# Nanobody mutants against a Bacillales HipA N-terminal subdomain protein

A tryptophan on a β-strand was the landmark of this site, with the aromatic rings of the nanobody's CDR2 gathered around it. It belongs to the target, a HipA N-terminal subdomain 1 domain-containing protein from Bacillales. Every structure and every shift in binding here was predicted, and none was measured.

Target: MRMKPFELWLIWQNVETRQHYHVGRLLLEDGIYTFSYATNGYRRKLAEAMDNGYRPHLAFPDTNKTYTSRNLFGPFARRLPDSRRPDYPSVLRELGLSSDCTEIDILRATGGILATDSYEFVSPILVKN

Starting nanobody: EVQLVESGGGLVQPGGSLRLSCAASGRTSGIRNVGWFRQAPGKGRELVASIFTSINFPYYPDSVEGRFTISRDNAKRMVYLQMNSLRAEDTAVYYCAAAGPGGSSSESLYWGQGTQVTVSS

Predicted starting complex, target first:
């Protein structure tokens, strides 16, 4: 079975300055999702973001906590295309995804972008550690 | 299929500067992230800069922060690495790498052939 983690960074953009900040990290490893804020450092991380108007996501109010779940967290799952739409197979094909893709594959491919906020998930180049 | 070609390497004195270029061709629409790695003799490849294609968000490890700058020109399908204040420890083969939609691990990257950077007096 695959042993490497599946990792996405949560990016927030201050819409006034257009500056991007790495505020959080979503990891899937061994069937378990974890989410934590990017508290290791200041520059372009959670702390600088908060100094520039960012406030923690309402579903994850404790910035020092590592959140865990066997399912993709609801706030992130709601960012995915609705699987009930009639054109859903075409949506997956346009994203370059197979019919057996997972929610995290879709989140990575779409970035989880909504018109109502300035969050985006991006896939970093992983450095094994 | 994606092909990456690096250029701009060479011999430079300590404190000098070089600009590396990475030209991408082929099916580049799926690329999500482009990075620069380096490999000194006897060592593994080390990420030294990366940038996402969807947002202007560069990443640098501490060893090069403030000295290296990654940038991109999407219209020309180019990614650049500006290296300033070069030190002997920056001597390495520098590789351009690109991550597609299927993954960003080092095993899933498209790689260029590399360009040699030598910092010596």
């Amino acid at each position: 079975m695959r042993m490497k983690p599946f990792e996405l960074w949560l990016i927030w953009q201050n819409v006034e300055t257009r500056q991007h900040y790495h505020v959080g990290r979503l990891l899937l490893e061994d069937g378990i999702y974890t989410f934590s804020y990017a508290t290791n450092g200041y520059r372009r991380k959670l702390a600088e973001a908060m100094d520039n108007g960012y406030r923690p996501h309402l579903a994850f109010p404790d910035t020092n906590k590592t959140y865990t779940s066997r399912n993709l967290f609801g706030p992130f799952a709601r960012r995915l295309p609705d699987s009930r739409r009639p054109d859903y197979p075409s949506v997956l094909r346009e994203l370059g995804l197979s019919s057996d893709c997972t929610e995290i594959d879709i989140l990575r491919a779409t970035g989880g972008i909504l018109a109502t906020d300035s969050y985006e998930f991006v896939s970093p180049i992983l450095v094994k550690n | 299929e994606v092909q990456l070609v690096e250029s701009g390497g060479g011999l430079v004195q300590p404190g000098g500067s070089l600009r590396l270029s990475c030209a991408a061709s082929g099916r580049t629409s799926g690329i999500r992230n482009v990075g620069w790695f380096r490999q000194a003799p006897g060592k593994g490849r080390e990420l030294v800069a990366s940038i996402f294609t969807s947002i202007n968000f560069p990443y640098y490890p501490d060893s090069v922060e403030g000295r290296f700058t990654i940038s991109r020109d999407n219209a020309k399908r180019m990614v650049y690495l500006q290296m300033n204040s070069l030190r002997a420890e920056d001597t390495a083969v520098y590789y351009c790498a690109a991550a597609g939609p299927g993954g960003s691990s080092s095993e899933s990257l498209y790689w260029g052939q590399g360009t040699q950077v030598t910092v010596s007096s």

Numbering runs sequentially along each chain rather than by an antibody scheme. Each mutant was made from, and compared with, the best design so far, called the template.

## 1. S54->R

Binder S54, in CDR2, hydrogen-bonded to target E120. Against the target, the S54->R form was predicted to perform better than the template, and it replaced it. The arginine lay against E120 and formed a salt bridge, a likely source of the gain. Binder E107 also paired with target K4.

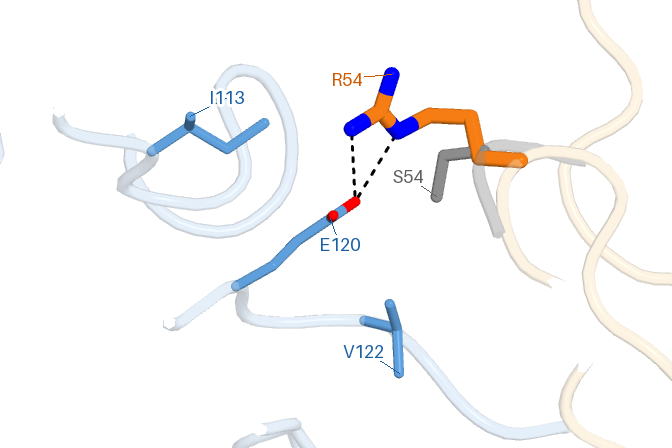
S54->R near target I113, E120 and V122, with the old side chain gray, the new one orange and target residues blue. Each close-up shows one of several predicted models, with close polar atoms joined by dashes; the text counts only contacts that most of the models share.

## 2. I55->V

Binder I55, also in CDR2, rested against target I11 and H20. The change yielded a looser binder in the prediction and was dropped. Valine kept H20 but lost I11, suggesting that it fell short in this pose. Binder E65 also lost its salt bridge to target R43.

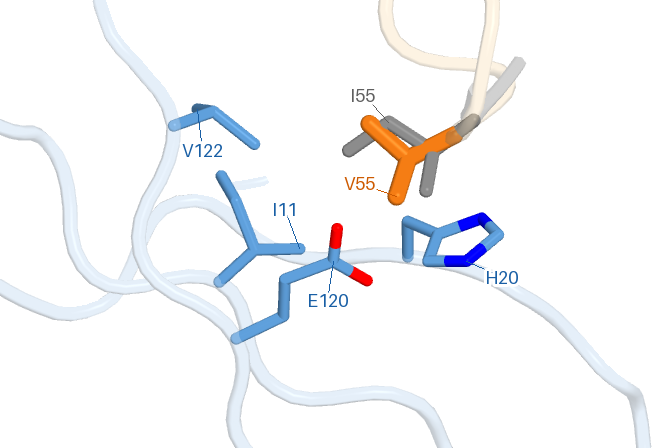
I55->V beside target I11, H20, E120 and V122.

## 3. F52->Y

Binder F52 sat among target W9, V122, S123 and P124. With tyrosine there, computed affinity decreased sharply. The new residue hydrogen-bonded to the S123 backbone but left W9 and P124. Accommodating the hydroxyl probably cost more nonpolar contact than the bond repaid.

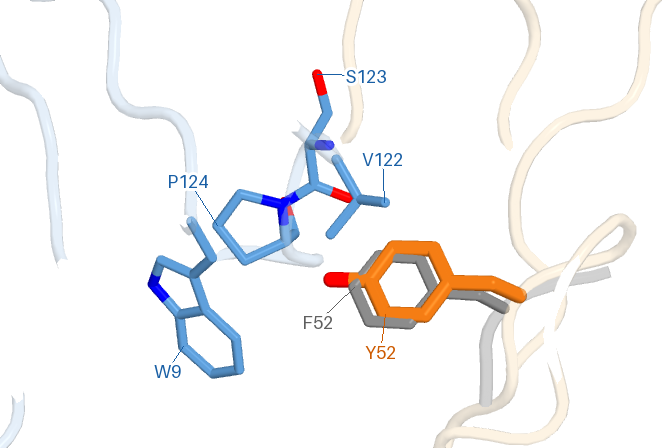
F52->Y among target W9, V122, S123 and P124.

## 4. S50->W

Binder S50, in CDR2, only grazed target I125. This mutant was expected to bind about as well as the template, and was not kept. Tryptophan leaned on I125, as did binder L47 and L109, but binder N33 lost its hold on target S123 and I125. The gains and losses apparently cancelled.

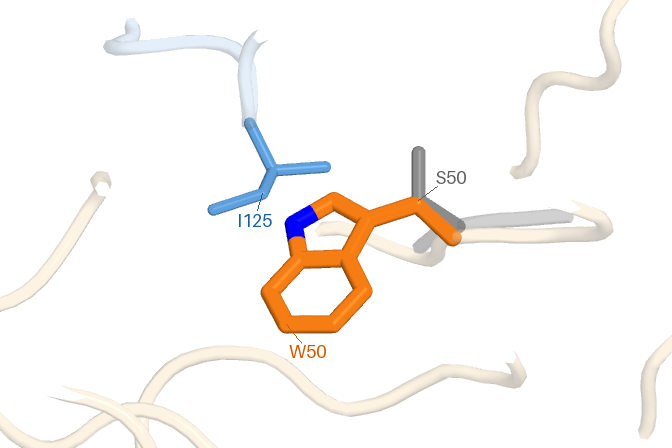
S50->W next to target I125.

## 5. F52->N/R54->E

Binder F52 covered the target's W9 patch, while R54 paired with target E120. The double mutant performed far worse than the template in the prediction, and could not be placed reliably on the target. Losing the ring and setting an acid beside E120 were both plausible causes, but their effects could not be separated.

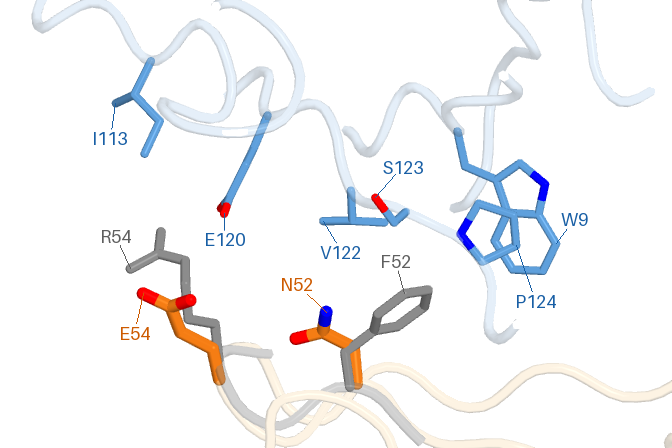
F52->N/R54->E with target W9, E120, V122 and P124.

## 6. S105->N

Binder S105, in CDR3, brushed target K4 and L126. The change yielded a binder modelled as equivalent to the template, so serine stayed. Asparagine made only glancing contact with L126, and presumably neither small polar residue contributed much here.

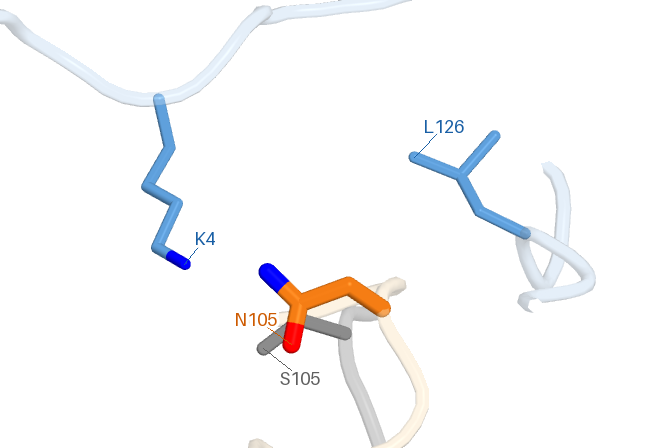
S105->N near target K4 and L126.

## 7. L109->G

Binder L109, in CDR3, had marginal contact with target I125. With glycine, predicted affinity decreased. The position made no consistent contact, and binder S104 lost its hydrogen bond to target S123. Glycine may have loosened the loop, which would let a peripheral residue affect its neighbors.

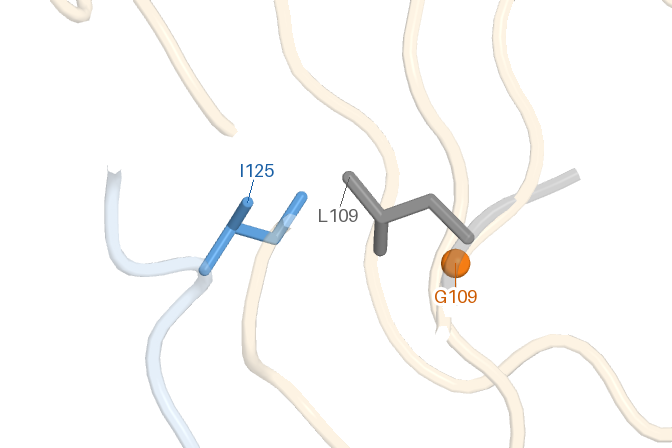
L109->G near target I125.

## 8. R54->K/I55->N

Binder R54 formed the salt bridge to target E120, and I55 touched target I11 and H20. This mutant was expected to bind far less tightly than the template. No dependable pose emerged, so contacts could not explain it. Lysine kept the charge with a different geometry, and asparagine replaced a hydrophobic group with a polar one; either could have hurt.

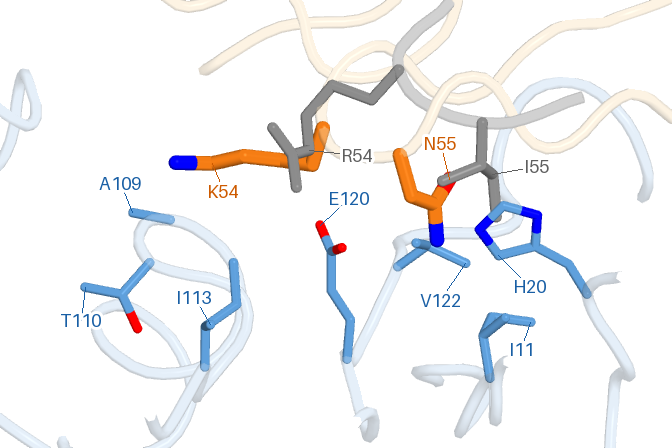
R54->K/I55->N with target I11, H20, E120 and V122.

## 9. N33->P

Binder N33, in CDR1, hydrogen-bonded to the target's S123 backbone and lay against I125. The proline form was predicted to perform far worse, and its placement was uncertain. Proline has neither a side-chain amide nor a backbone NH, so it may have both removed that bond and distorted CDR1.

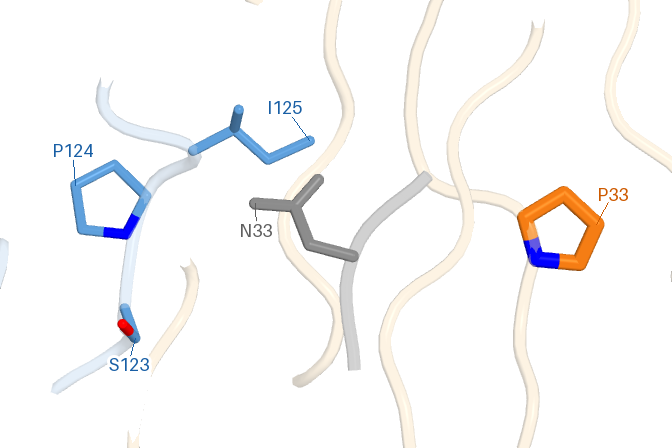
N33->P, laid onto the template's pose, by target S123, P124 and I125.

## 10. N33->D/V34->L

Binder N33 held target S123 and I125, while V34 only skimmed I125. Together the changes yielded a tighter predicted binder, which became the template, with R54 still in place.

The pose shifted. Binder D33 hydrogen-bonded to the backbone of target I125 and L126 and rested against L126, which binder L34 only brushed. Binder F37 moved from target I125 to L126, joined by S50, while binder Y59 reached target V127 and binder F57 lost target W9. A carboxylate is a good acceptor for backbone NH groups and may have favored this register, but neither change was tested alone.

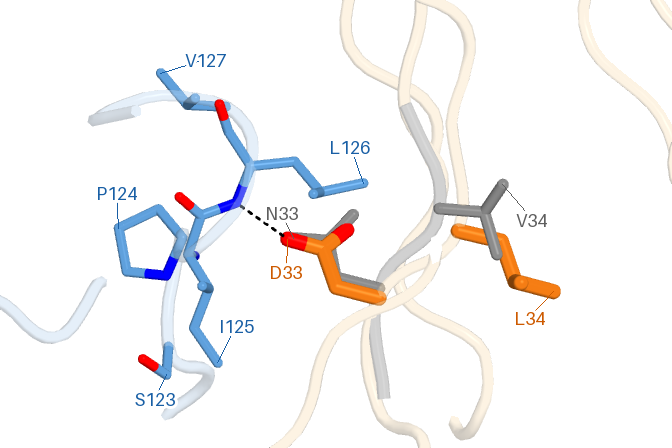
N33->D/V34->L along target S123 through V127.

## 11. S104->Y

In the new pose, binder S104 in CDR3 lightly touched target D100 and D105. With tyrosine, computed affinity fell below the template's. The ring reached target L97, but binder G103 lost its backbone hydrogen bond to target R108, and binder A97 left target L126. The bulk probably displaced CDR3.

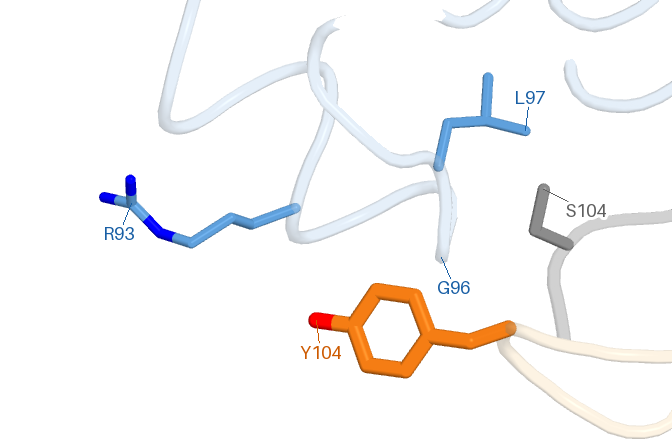
S104->Y near target R93, G96 and L97, with the old binder laid onto the new pose.

## 12. I55->T

Binder I55 still lay against target I11 and H20. The threonine mutant was expected to bind less tightly than the template. T55 touched target H20 and E120 and made a backbone hydrogen bond to H20, but lost I11. Despite further contacts gained nearby, a hydroxyl seemed a poor match for this partly nonpolar patch.

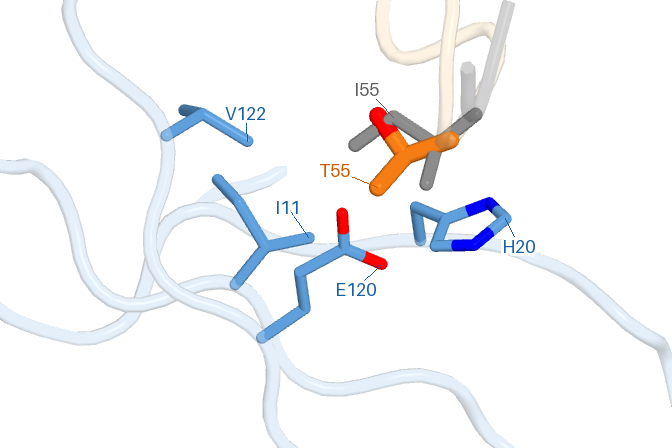
I55->T beside target I11, H20, E120 and V122.

## 13. D33->I

Binder D33 gripped the backbone of target I125 and L126. The isoleucine form performed worse in the prediction. The pose shifted, setting I33 against target P124 and I125, and binder F37 and S50 lost target L126. A hydrocarbon side chain cannot accept hydrogen bonds, which likely let the register slip.

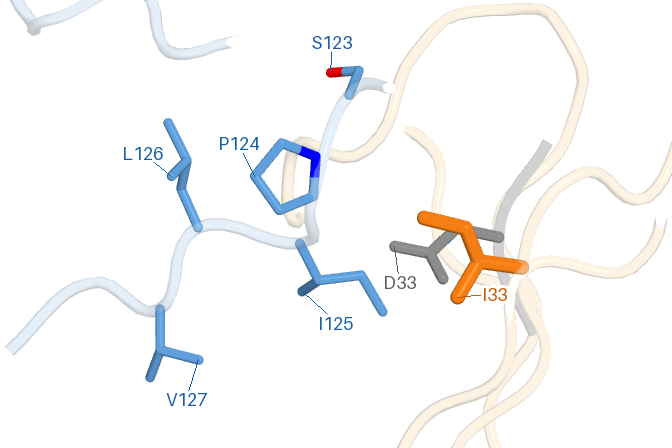
D33->I along target S123 through V127.

## 14. D33->Y

The same binder aspartate, bonded to target I125 and L126, was next swapped for tyrosine. This yielded a far looser predicted binder, with no trustworthy pose. The ring was perhaps too large to sit so close to the target's backbone.

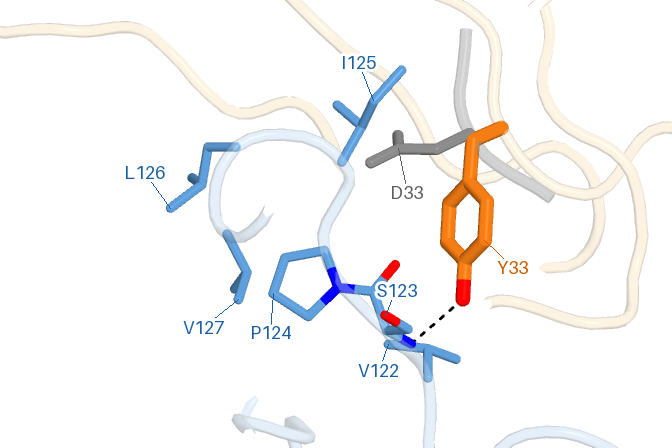
D33->Y along target V122 through V127.

## 15. I55->V

Binder I55, touching target I11 and H20, was shortened again, now on the template carrying D33 and L34. Predicted affinity increased, and this mutant became the template. Valine contacted target H20 and V122. Binder R32 gained a hydrogen bond to the target's A109 backbone and binder S105 reached target F6, though binder Y59 lost target W9.

The same change had hurt in mutant 2. The shifted pose probably let a shorter side chain settle differently, so a rejected change can deserve another try once the binder has moved.

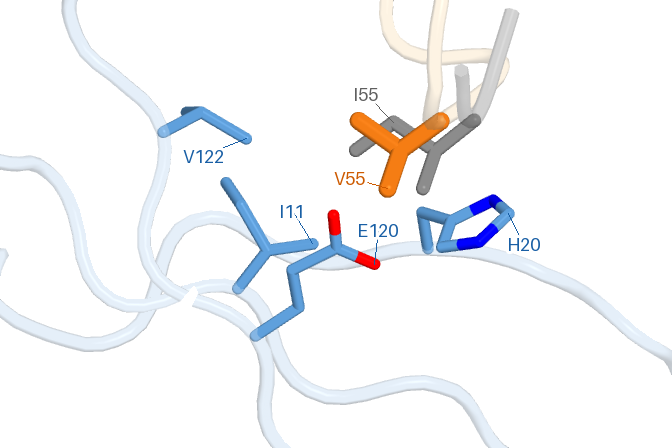
I55->V with target I11, H20, E120 and V122.

## 16. R54->S/P101->L

Binder R54 paired with target E120, and binder P101, in CDR3, rested on target R108. This mutant was expected to bind more tightly than the template, and was kept. Serine hydrogen-bonded to E120, while leucine covered target R108 and A109. Binder S105 also bonded to target D105, and binder L109 reached target N129.

Better seating of CDR3 on the helix was a plausible reason, but the changes were not separated. Arginine had beaten serine in the starting design, yet it proved dispensable in this combination.

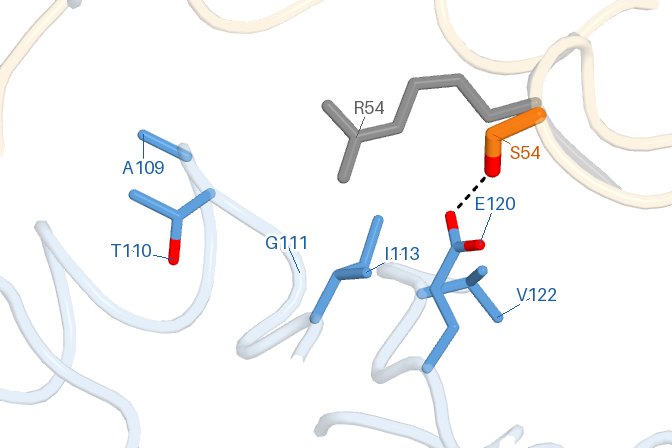
R54->S near target A109, T110, I113, E120 and V122.

## The final design and what the target wants

Mutant 16 was the best overall, predicted to bind far better than the start and modelled with a confident interface. It carried N33->D/V34->L/I55->V/P101->L, with position 54 back at serine.

Final nanobody: EVQLVESGGGLVQPGGSLRLSCAASGRTSGIRDLGWFRQAPGKGRELVASIFTSVNFPYYPDSVEGRFTISRDNAKRMVYLQMNSLRAEDTAVYYCAAAGLGGSSSESLYWGQGTQVTVSS

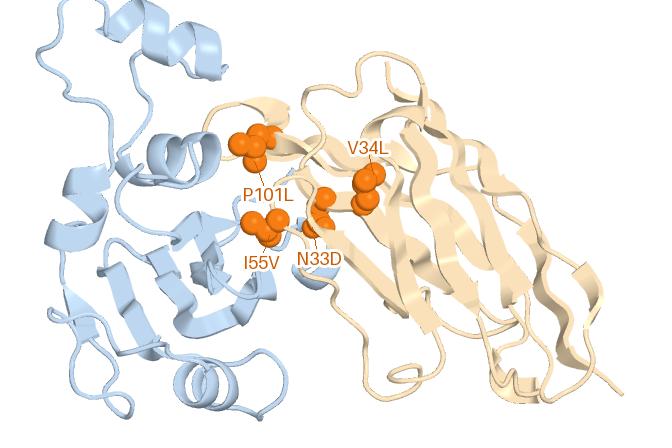
The final complex, with the target pale blue, the binder pale orange and side chains that differ from the start as orange spheres.

On the target's strands, the predictions favored an aromatic CDR2, with F52, F57 and Y59 around target W9, although only F52 was varied. Binder position 55 suited an aliphatic residue near target I11 and H20, sized to the pose. Position 54 did well with a polar partner for target E120, either serine or arginine depending on context.

Along the target's C-terminal stretch, they favored a small hydrogen-bond acceptor at binder position 33, best as aspartate alongside L34, with binder F37 and L47 against target L126. At the helix bearing target R108 and A109, the best design offered nonpolar contact from L101, backbone hydrogen bonds from CDR3 and a salt bridge from E107.

The predictions argued against tyrosine at binder positions 52 and 104, proline, isoleucine or tyrosine at 33, threonine at 55, and glycine at 109. Extra contacts were no guarantee of predicted gain when they displaced existing ones.